The target was the Pseudomonas curli assembly and transport component CsgE, modelled with this sequence: MIGQTMTMAGRAFYDSFASAWRDKDEDGTFTVAISERPTARLGSQVFVDYGNRRLFSMFLPPNRTLIPAIGADAAAQVYQAILDYQLAQFFGDPDLGRDEL

The starting design was a 93-residue minibinder: SNYPYGLPAFVNYRYKDGTLAAAQAYYEDGNFVLIVASEKGPYRYVLKGVEVNLSREEIRKIIREVLAENPPEDPEKLGKEIAKKIVEELKKQ

Here is the predicted structure of the unmutated complex.
Amino acid sequence: MIGQTMTMAGRAFYDSFASAWRDKDEDGTFTVAISERPTARLGSQVFVDYGNRRLFSMFLPPNRTLIPAIGADAAAQVYQAILDYQLAQFFGDPDLGRDEL
Amino acid sequence: SNYPYGLPAFVNYRYKDGTLAAAQAYYEDGNFVLIVASEKGPYRYVLKGVEVNLSREEIRKIIREVLAENPPEDPEKLGKEIAKKIVEELKKQ
């Protein structure tokens, strides 16, 4: 995992995501990048990218006590999205949309 | 239920062309707040004074259905459709 977080909320998201990610990707098969973009009105926006594919985006809530649950849920969503993408590439359809989550 | 107390219901949906739509919903100060974002940026929609007595998972299911049935190009349209479906579900009470 690669992280480029800028705020305490973003670091809390990264830490929770990373913890849940290690439980899902125990062998370190996939590399994801977490980034953060502050916004004026909606709080920090976080992204999770797999290579050049953006698989997750969200605006972090102001109540940071919720962020551990959010990060863990995000990790589950992204891991499933990567498995779905890998399956689509294996069967020769790398552009297959996600119906998902 | 857990949902009215502020934990967002959030859903990310990736379309066949690689476009990502992201939606999140939460309850703040007696209002139901919905944020939908795509390549055209975010759109924030507020249902004022509506008690959304749906679970987080029921809200996520509604969001997922709307995103799957509609193109990602207009986050305002997506958000209004999600809000419409939530109101319709509440009327079944």
């Amino acid at each position: 995992m690669i992280g480029q977080t800028m705020t305490m909320a973003g670091r809390a998201f990264y830490d929770s995501f990373a913890s849940a990610w290690r439980d899902k990707d125990e062998d370190g098969t996939f590399t994801v990048a977490i980034s953060e973009r502050p916004t004026a009105r909606l709080g920090s926006q976080v992204f999770v990218d797999y290579g050049n594919r953006r698989l997750f985006s969200m605006f972090l809530p102001p109540n940071r006590t919720l962020i551990p649950a959010i990060g863990a849920d995000a990790a589950a969503q992204v891991y499933q999205a990567i498995l779905d993408y890998q399956l689509a590439q294996f069967f020769g359809d790398p552009d297959l949309g996600r119906d998902e989550l | 239920s857990n949902y009215p107390y502020g934990l967002p219901a959030f859903v990310n949906y990736r379309y066949k062309d690689g476009t990502l739509a992201a939606a999140q919903a939460y309850y703040e100060d007696g209002n139901f707040v919905l944020i939908v974002a795509s390549e055209k940026g975010p759109y924030r929609y507020v249902l004022k004074g509506v008690e959304v007595n749906l679970s987080r998972e029921e809200i996520r299911k509604i969001i997922r259905e709307v995103l799957a049935e509609n193109p990602p190009e207009d986050p305002e349209k997506l958000g209004k459709e999600i809000a419409k479906k939530i109101v319709e579900e509440l009327k079944k009470q």

The site centred on the target strand from Arg54 to Phe59, flanked by Leu42, a helix bearing Ile70, Asp73 and Gln77, and an acidic tail. The binder met this surface mainly with its four strands. Every structure, and every judgement that a substitution strengthened, weakened or preserved binding, came from computation rather than measurement. Each variant was made from, and compared with, the best binder so far, called the template.

## Variant 1

The binder received phenylalanine in place of Leu7, a loop residue touching target Ile70, and glutamate in place of Tyr13, which hydrogen-bonded to target Asp99. The variant ranked worse. No reliable pose emerged, though glutamate may have been repelled by the acidic tail.

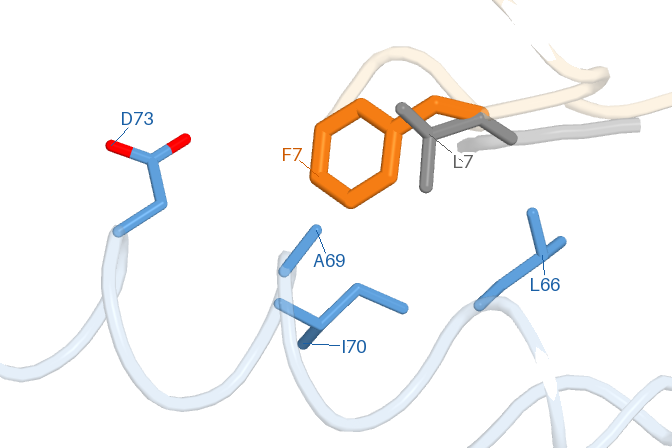
Phenylalanine (orange, new) in place of Leu7 (gray, old), with target Leu66, Ala69, Ile70 and Asp73 (blue). Dashes in these pictures mark polar contacts in a single prediction; some don't hold up in repeat predictions, and the text doesn't count them.

## Variant 2

This variant had aspartate in place of Asn12, proline in place of Arg44 and histidine in place of Arg64. The originals contacted the target's Ser57 backbone, Leu42 and Leu101 backbone, respectively. Binding was predicted to be weaker, and the pose was uncertain. Proline, lacking an amide hydrogen, may have disturbed the binder's fourth strand.

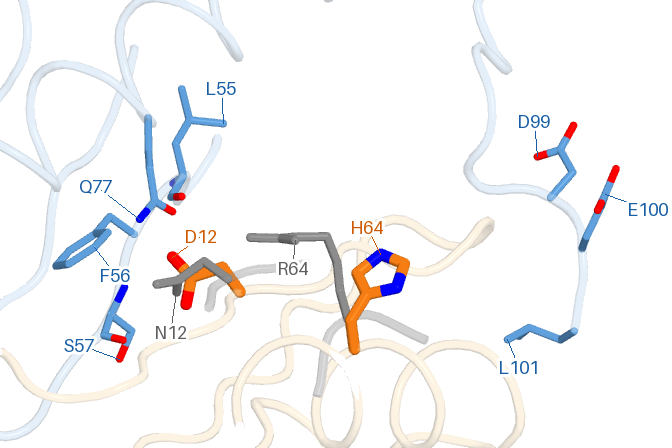
Aspartate in place of Asn12 and histidine in place of Arg64, with target Phe56, Ser57 and Leu101.

## Variant 3

Leucine in place of Gln24, threonine in place of Ala37 and serine in place of Arg56 came together. Gln24 had hydrogen-bonded to the backbone of target Phe59, Ala37 had grazed that residue, and Arg56 had paired with target Asp73. The variant ranked far worse and could not be placed reliably, perhaps because neither polar interaction could be retained.

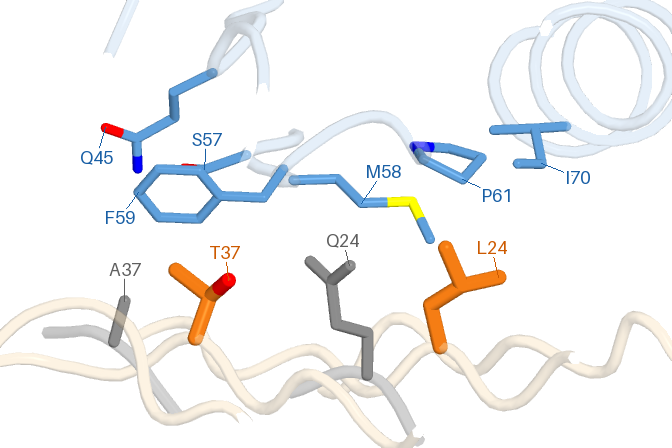
Leucine in place of Gln24 and threonine in place of Ala37, with target Met58 and Phe59.

## Variant 4

Asparagine in place of Leu7 accompanied glycine in place of Phe10. Both originals touched target Ile70, and the first-strand phenylalanine also lay against target Phe56, Met58, Asp73, Ala74 and Gln77. A much weaker binder was expected. No clear pose formed; glycine plausibly left a gap and loosened the strand.

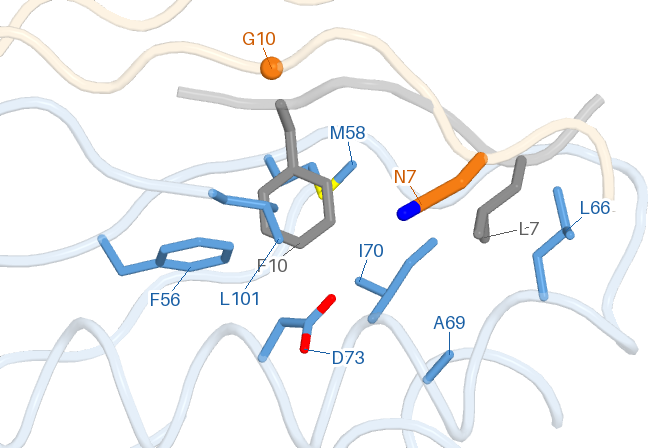
Glycine in place of Phe10 and asparagine in place of Leu7, with target Phe56, Met58 and Ile70.

## Variant 5

The substitutions were asparagine in place of Ile35, which rested on target Leu42 and Phe59 from the third strand, and glycine in place of Arg56, the helical partner of target Asp73. The pair was predicted to be severely damaging. The geometry was unresolved, but losing hydrophobic packing and a salt bridge was a likely cause.

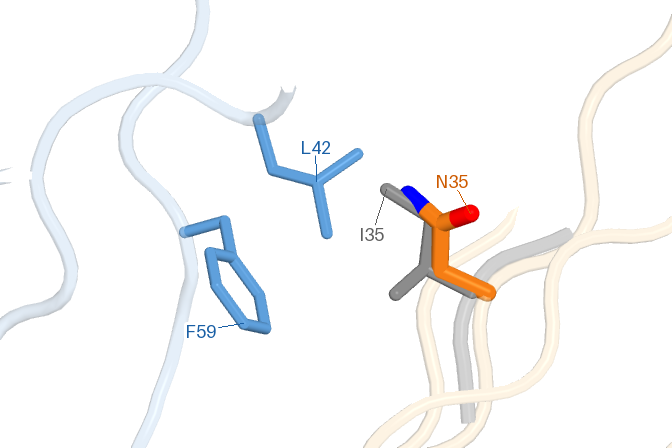
Asparagine in place of Ile35, overlaid on the template's pose, with target Leu42 and Phe59.

## Variant 6

This variant combined phenylalanine in place of Leu7, arginine in place of Pro8 and phenylalanine in place of Leu20. The two loop residues had touched target Ile70, while second-strand Leu20 covered target Arg54, Leu55 and Phe56. It greatly underperformed in silico, with no dependable pose. The larger side chains may have crowded the interface.

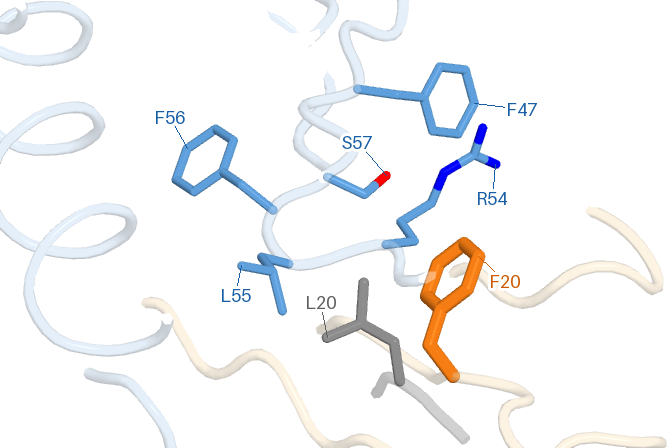
Phenylalanine in place of Leu20, with target Arg54, Leu55 and Phe56.

## Variant 7

Methionine in place of Leu7 and lysine in place of Phe10 altered two neighbours of target Ile70, while leucine in place of Tyr15 changed a marginal contact with target Asp95. Predicted binding was far weaker. The new contacts were undetermined, but burying lysine's charge beside target Phe56 and Met58 was probably costly.

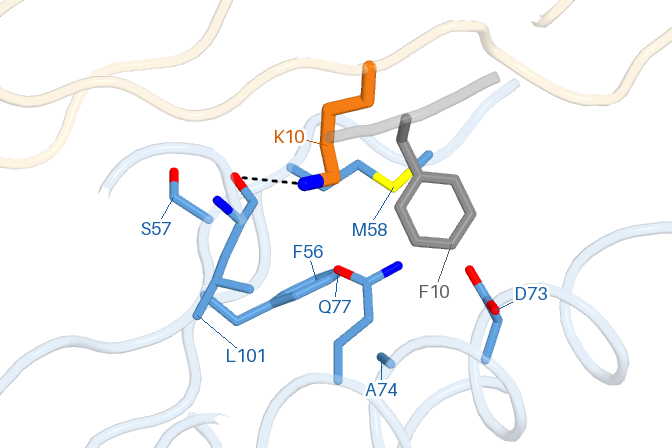
Lysine in place of Phe10, with target Phe56, Met58 and Asp73.

## Variant 8

The binder took threonine in place of Leu7, glutamine in place of Tyr13 and arginine in place of Leu20. The originals met target Ile70, Asp99 and the Arg54 to Phe56 stretch, respectively. It ranked far worse and found no convincing pose. The new arginine may have been repelled by target Arg54.

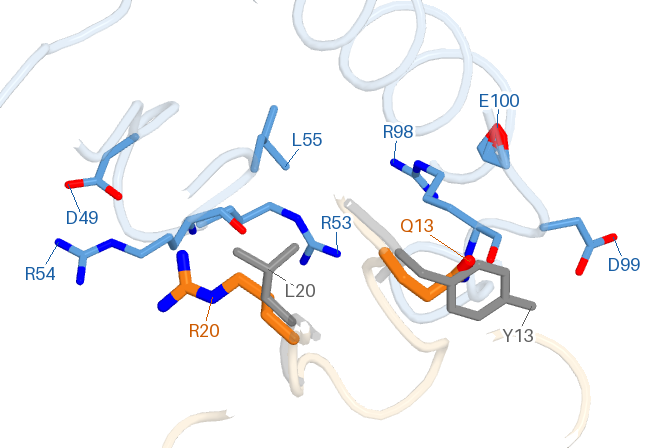
Arginine in place of Leu20 and glutamine in place of Tyr13, overlaid on the template's pose, with target Arg54 and Asp99.

## Variant 9

Glutamate in place of Ile35, which touched target Leu42 and Phe59, was paired with alanine in place of Arg64, which hydrogen-bonded to the backbone of target Leu101. The result was expected to be a far weaker binder. Its placement was uncertain, though a carboxylate probably suited that hydrophobic patch poorly.

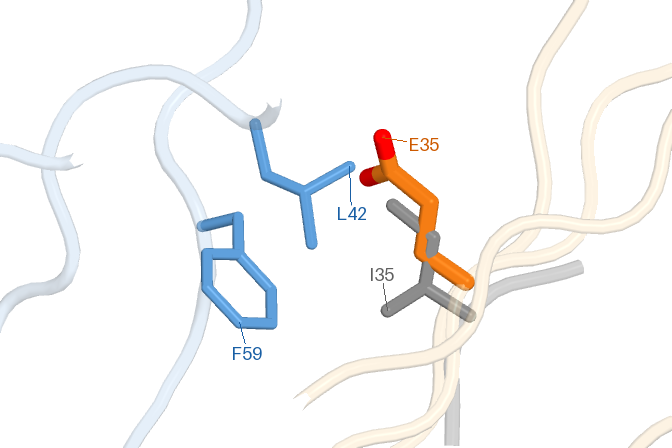
Glutamate in place of Ile35, with target Leu42 and Phe59.

## Variant 10

Phenylalanine was introduced in place of both Lys16, a loop residue brushing target Asp95, and Ile35, beside target Leu42 and Phe59. The variant underperformed heavily in silico. Although no trustworthy complex was obtained, this suggested that shape mattered at position 35 as well as hydrophobicity, or that the lysine's charge was useful.

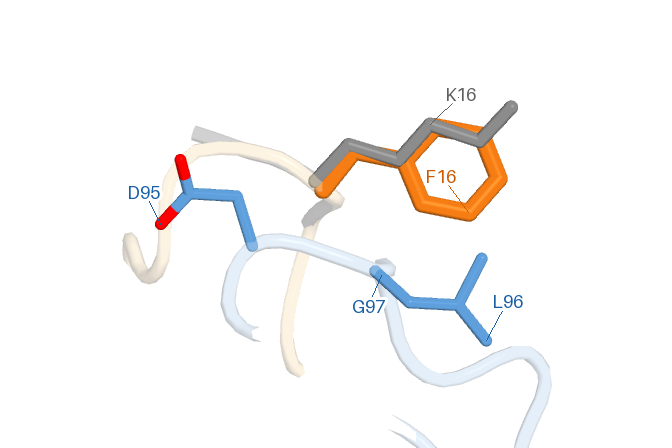
Phenylalanine in place of Lys16, overlaid on the template's pose, with target Asp95, Leu96 and Gly97.

## Variant 11

Tryptophan in place of Phe10 and methionine in place of Leu20 changed two residues lying against target Phe56. The combination ranked worse, and its pose remained unsettled. The indole may have been too bulky for the space between the target's strand and helix.

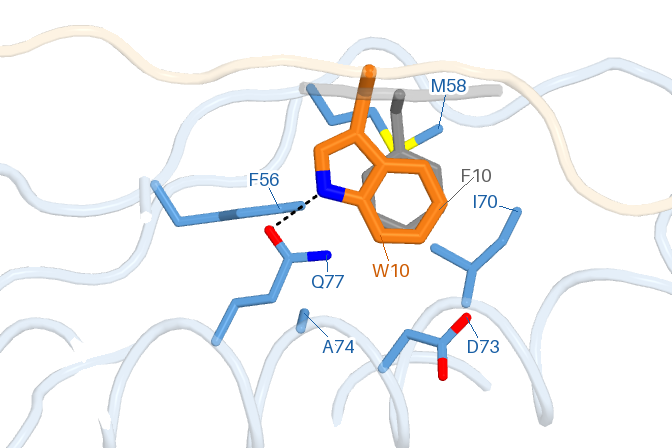
Tryptophan in place of Phe10, with target Phe56, Met58 and Gln77.

## Variant 12

This variant carried glycine in place of Leu7 and valine in place of Phe10, both neighbours of target Ile70. It was predicted to bind much more weakly. No firm pose was available, but shrinking both side chains presumably removed packing without adding a polar contact.

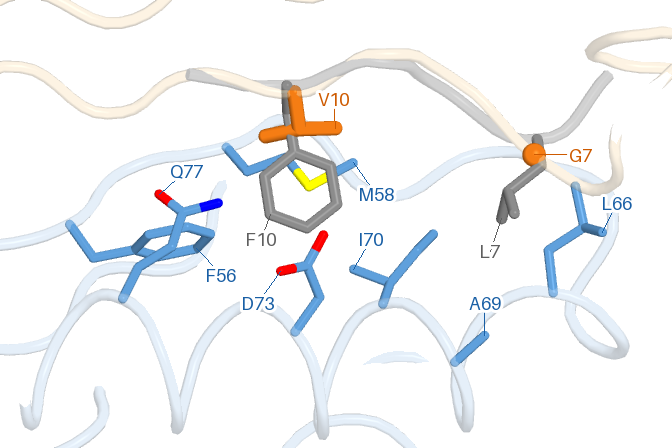
Valine in place of Phe10 and glycine in place of Leu7, overlaid on the template's pose, with target Met58 and Ile70.

## Variant 13

Methionine in place of Leu7, histidine in place of Arg14 and glutamate in place of Pro42 were combined. Leu7 had touched target Ile70, first-strand Arg14 had sat against target Arg53 and Arg98, and fourth-strand Pro42 had rested on target Leu42 and Phe59. The variant was predicted to bind more tightly and became the template.

Binder Met7 and Glu42 kept their predecessors' contacts, Glu42 added a salt bridge to target Arg37, and His14 met target Leu55. Binder Tyr26 reached target Pro62, while Gln24 lost touch with target Met58. Relief of like-charge repulsion and the new ion pair were plausible contributors, though neither was isolated.

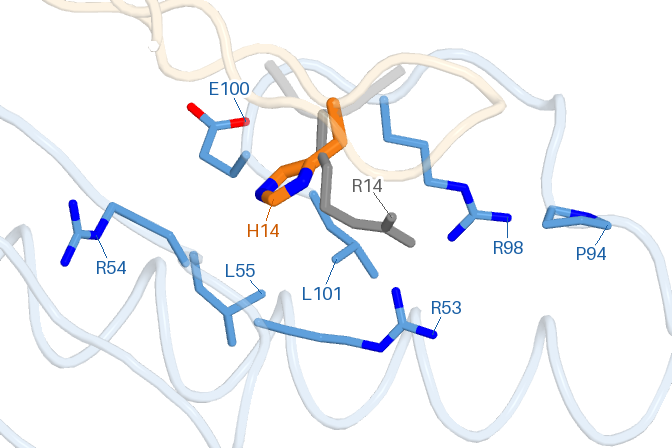
Histidine in place of Arg14, with target Arg53, Leu55 and Arg98.

## Variant 14

Threonine in place of Pro8, which touched target Met58 and Ile70, accompanied glutamate in place of Asn12, which lay on target Phe56 and hydrogen-bonded to the backbones of target Ser57 and Asp99. The variant ranked far worse and lacked a credible pose. Glutamate's side chain cannot donate a hydrogen bond as asparagine's can, which may have mattered.

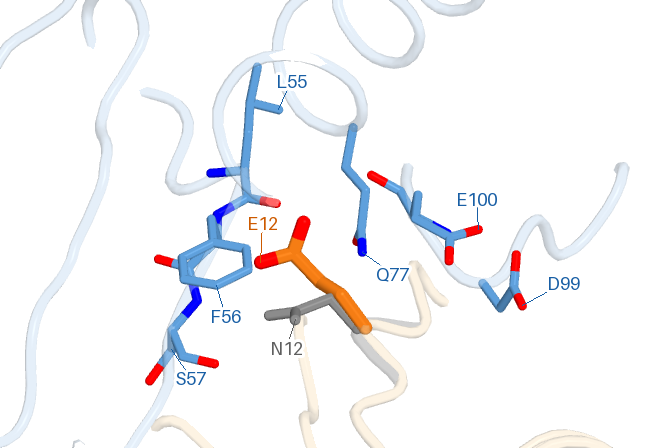
Glutamate in place of Asn12, overlaid on the template's pose, with target Phe56, Ser57 and Asp99.

## Variant 15

The binder received tyrosine in place of Asn12, the partner of target Ser57, and aspartate in place of His14, which touched target Leu55. These substitutions were predicted to be highly damaging. The complex was poorly defined, but tyrosine was probably too large to reproduce the asparagine's bond to the target backbone.

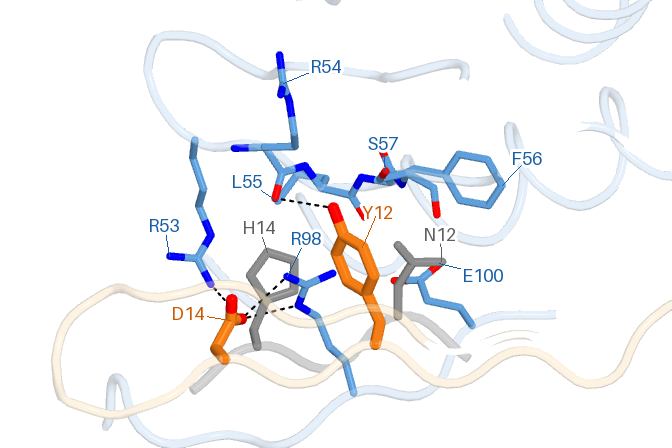
Tyrosine in place of Asn12 and aspartate in place of His14, with target Leu55, Phe56 and Ser57.

## Variant 16

Threonine in place of His14, beside target Leu55, came with lysine in place of Arg44, beside target Leu42. This variant outperformed the template in silico and replaced it. Lys44 preserved its contact, whereas Thr14 only skimmed target Arg53 and Leu55. Binder Met7, Phe10 and Leu20 gained packing against target Asp73, Ile70 and Leu55, respectively. A small, strand-favouring threonine may have let the sheet settle closer.

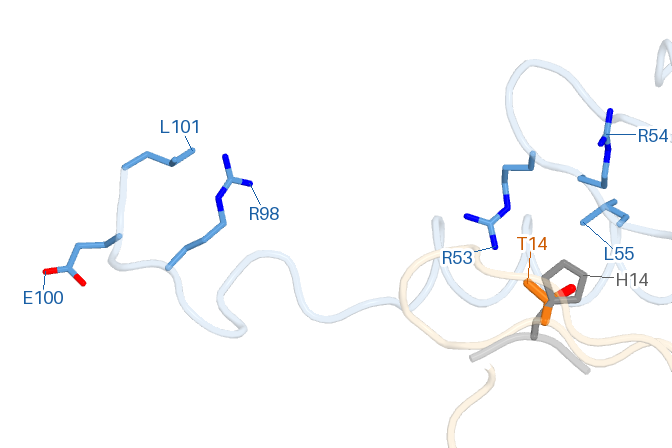
Threonine in place of His14, with target Arg53, Leu55 and Arg98.

## Variant 17

The substitutions were phenylalanine in place of Leu20, which spanned target Arg54 to Ser57, and alanine in place of Glu42, which engaged target Arg37, Leu42 and Phe59. A weaker binder was expected. Phe20 retained only target Arg54 and Ser57, and Ala42 only target Phe59. The lost salt bridge and packing apparently outweighed a new hydrogen bond from binder Thr14 to the backbone of target Arg54.

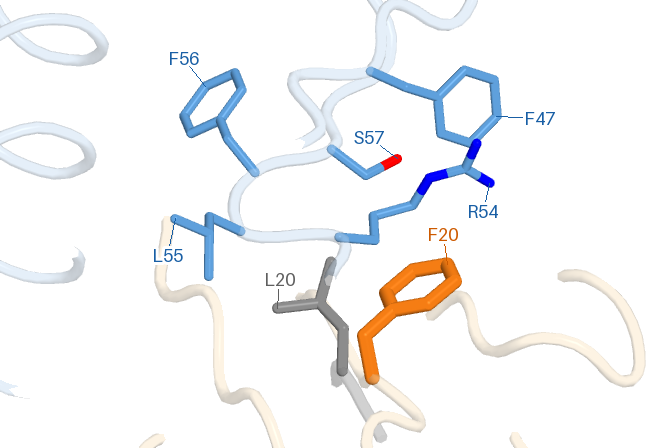
Phenylalanine in place of Leu20, with target Arg54 to Ser57.

## Variant 18

Phenylalanine in place of Tyr3, in a loop, and serine in place of Val11, in the first strand, changed residues with no consistent target contact. The variant ranked worse. Phe3 made no steady contact either, but Ser11 hydrogen-bonded to target Glu100, which binder Arg64 also reached. These gains did not explain the result; serine may have supported the strand less well.

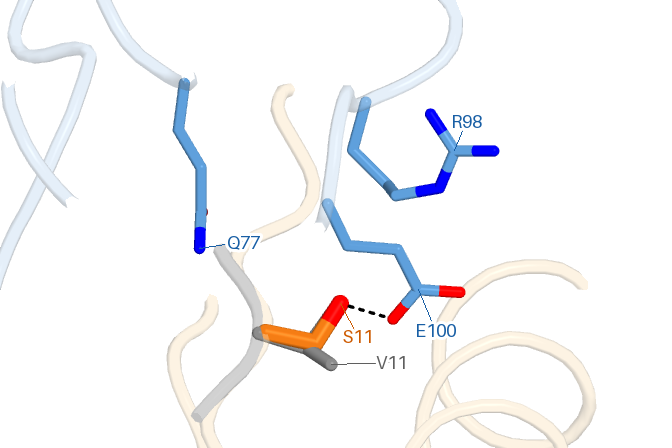
Serine in place of Val11, with target Gln77, Arg98 and Glu100.

## Variant 19

Threonine in place of Phe10 was paired with glutamine in place of Tyr15. Phe10 had touched target Phe56, Met58, Ile70, Asp73 and Gln77, while Tyr15 had no persistent partner. The pair was predicted to be advantageous and was carried forward. Thr10 kept contact with target Met58 and hydrogen-bonded to target Gln77, while Gln15 remained unengaged. That bond, impossible for the similarly shaped valine, may have compensated for the ring, although the accompanying substitution and template also differed.

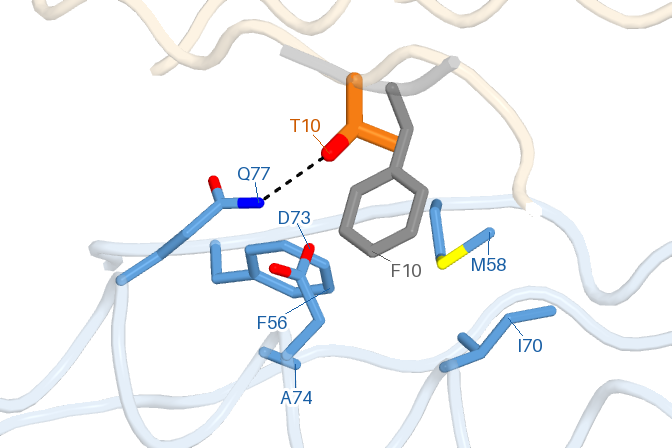
Threonine in place of Phe10, with target Phe56, Met58 and Gln77.

## The resulting design

Variant 19 was the best overall and ranked far better than the start, with a confidently predicted interface. It carried Met7, Thr10, Thr14, Gln15, Glu42 and Lys44 as its substitutions.

Its sequence was: SNYPYGMPATVNYTQKDGTLAAAQAYYEDGNFVLIVASEKGEYKYVLKGVEVNLSREEIRKIIREVLAENPPEDPEKLGKEIAKKIVEELKKQ

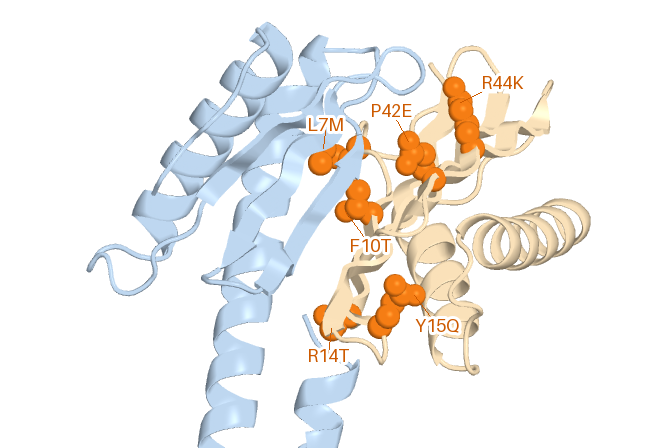
The whole final complex, with the target pale blue, the binder pale orange and side chains differing from the start as orange spheres.

Because substitutions always came in groups, preferences at single positions remained inferences. Along the target's central strand, the predictions favoured amides at binder positions 12 and 24, bonding to the backbone of target Ser57 and Phe59, with leucine at 20. They favoured isoleucine at 35 against target Leu42 and Phe59, lysine at 44 alongside, and methionine at 7 and proline at 8 against target Ile70. Around this core, they preferred glutamate at 42 for target Arg37, arginine at 56 for target Asp73 (joined in the final model by binder Arg60), threonine at 10 for target Gln77, and a small neutral residue at 14 near target Arg53 and Arg98. They disfavoured variants that put charged or bulkier side chains at binder positions 10, 12, 20 or 35, placed glycine or proline at strand positions 10 or 44, respectively, or gave up the salt bridges.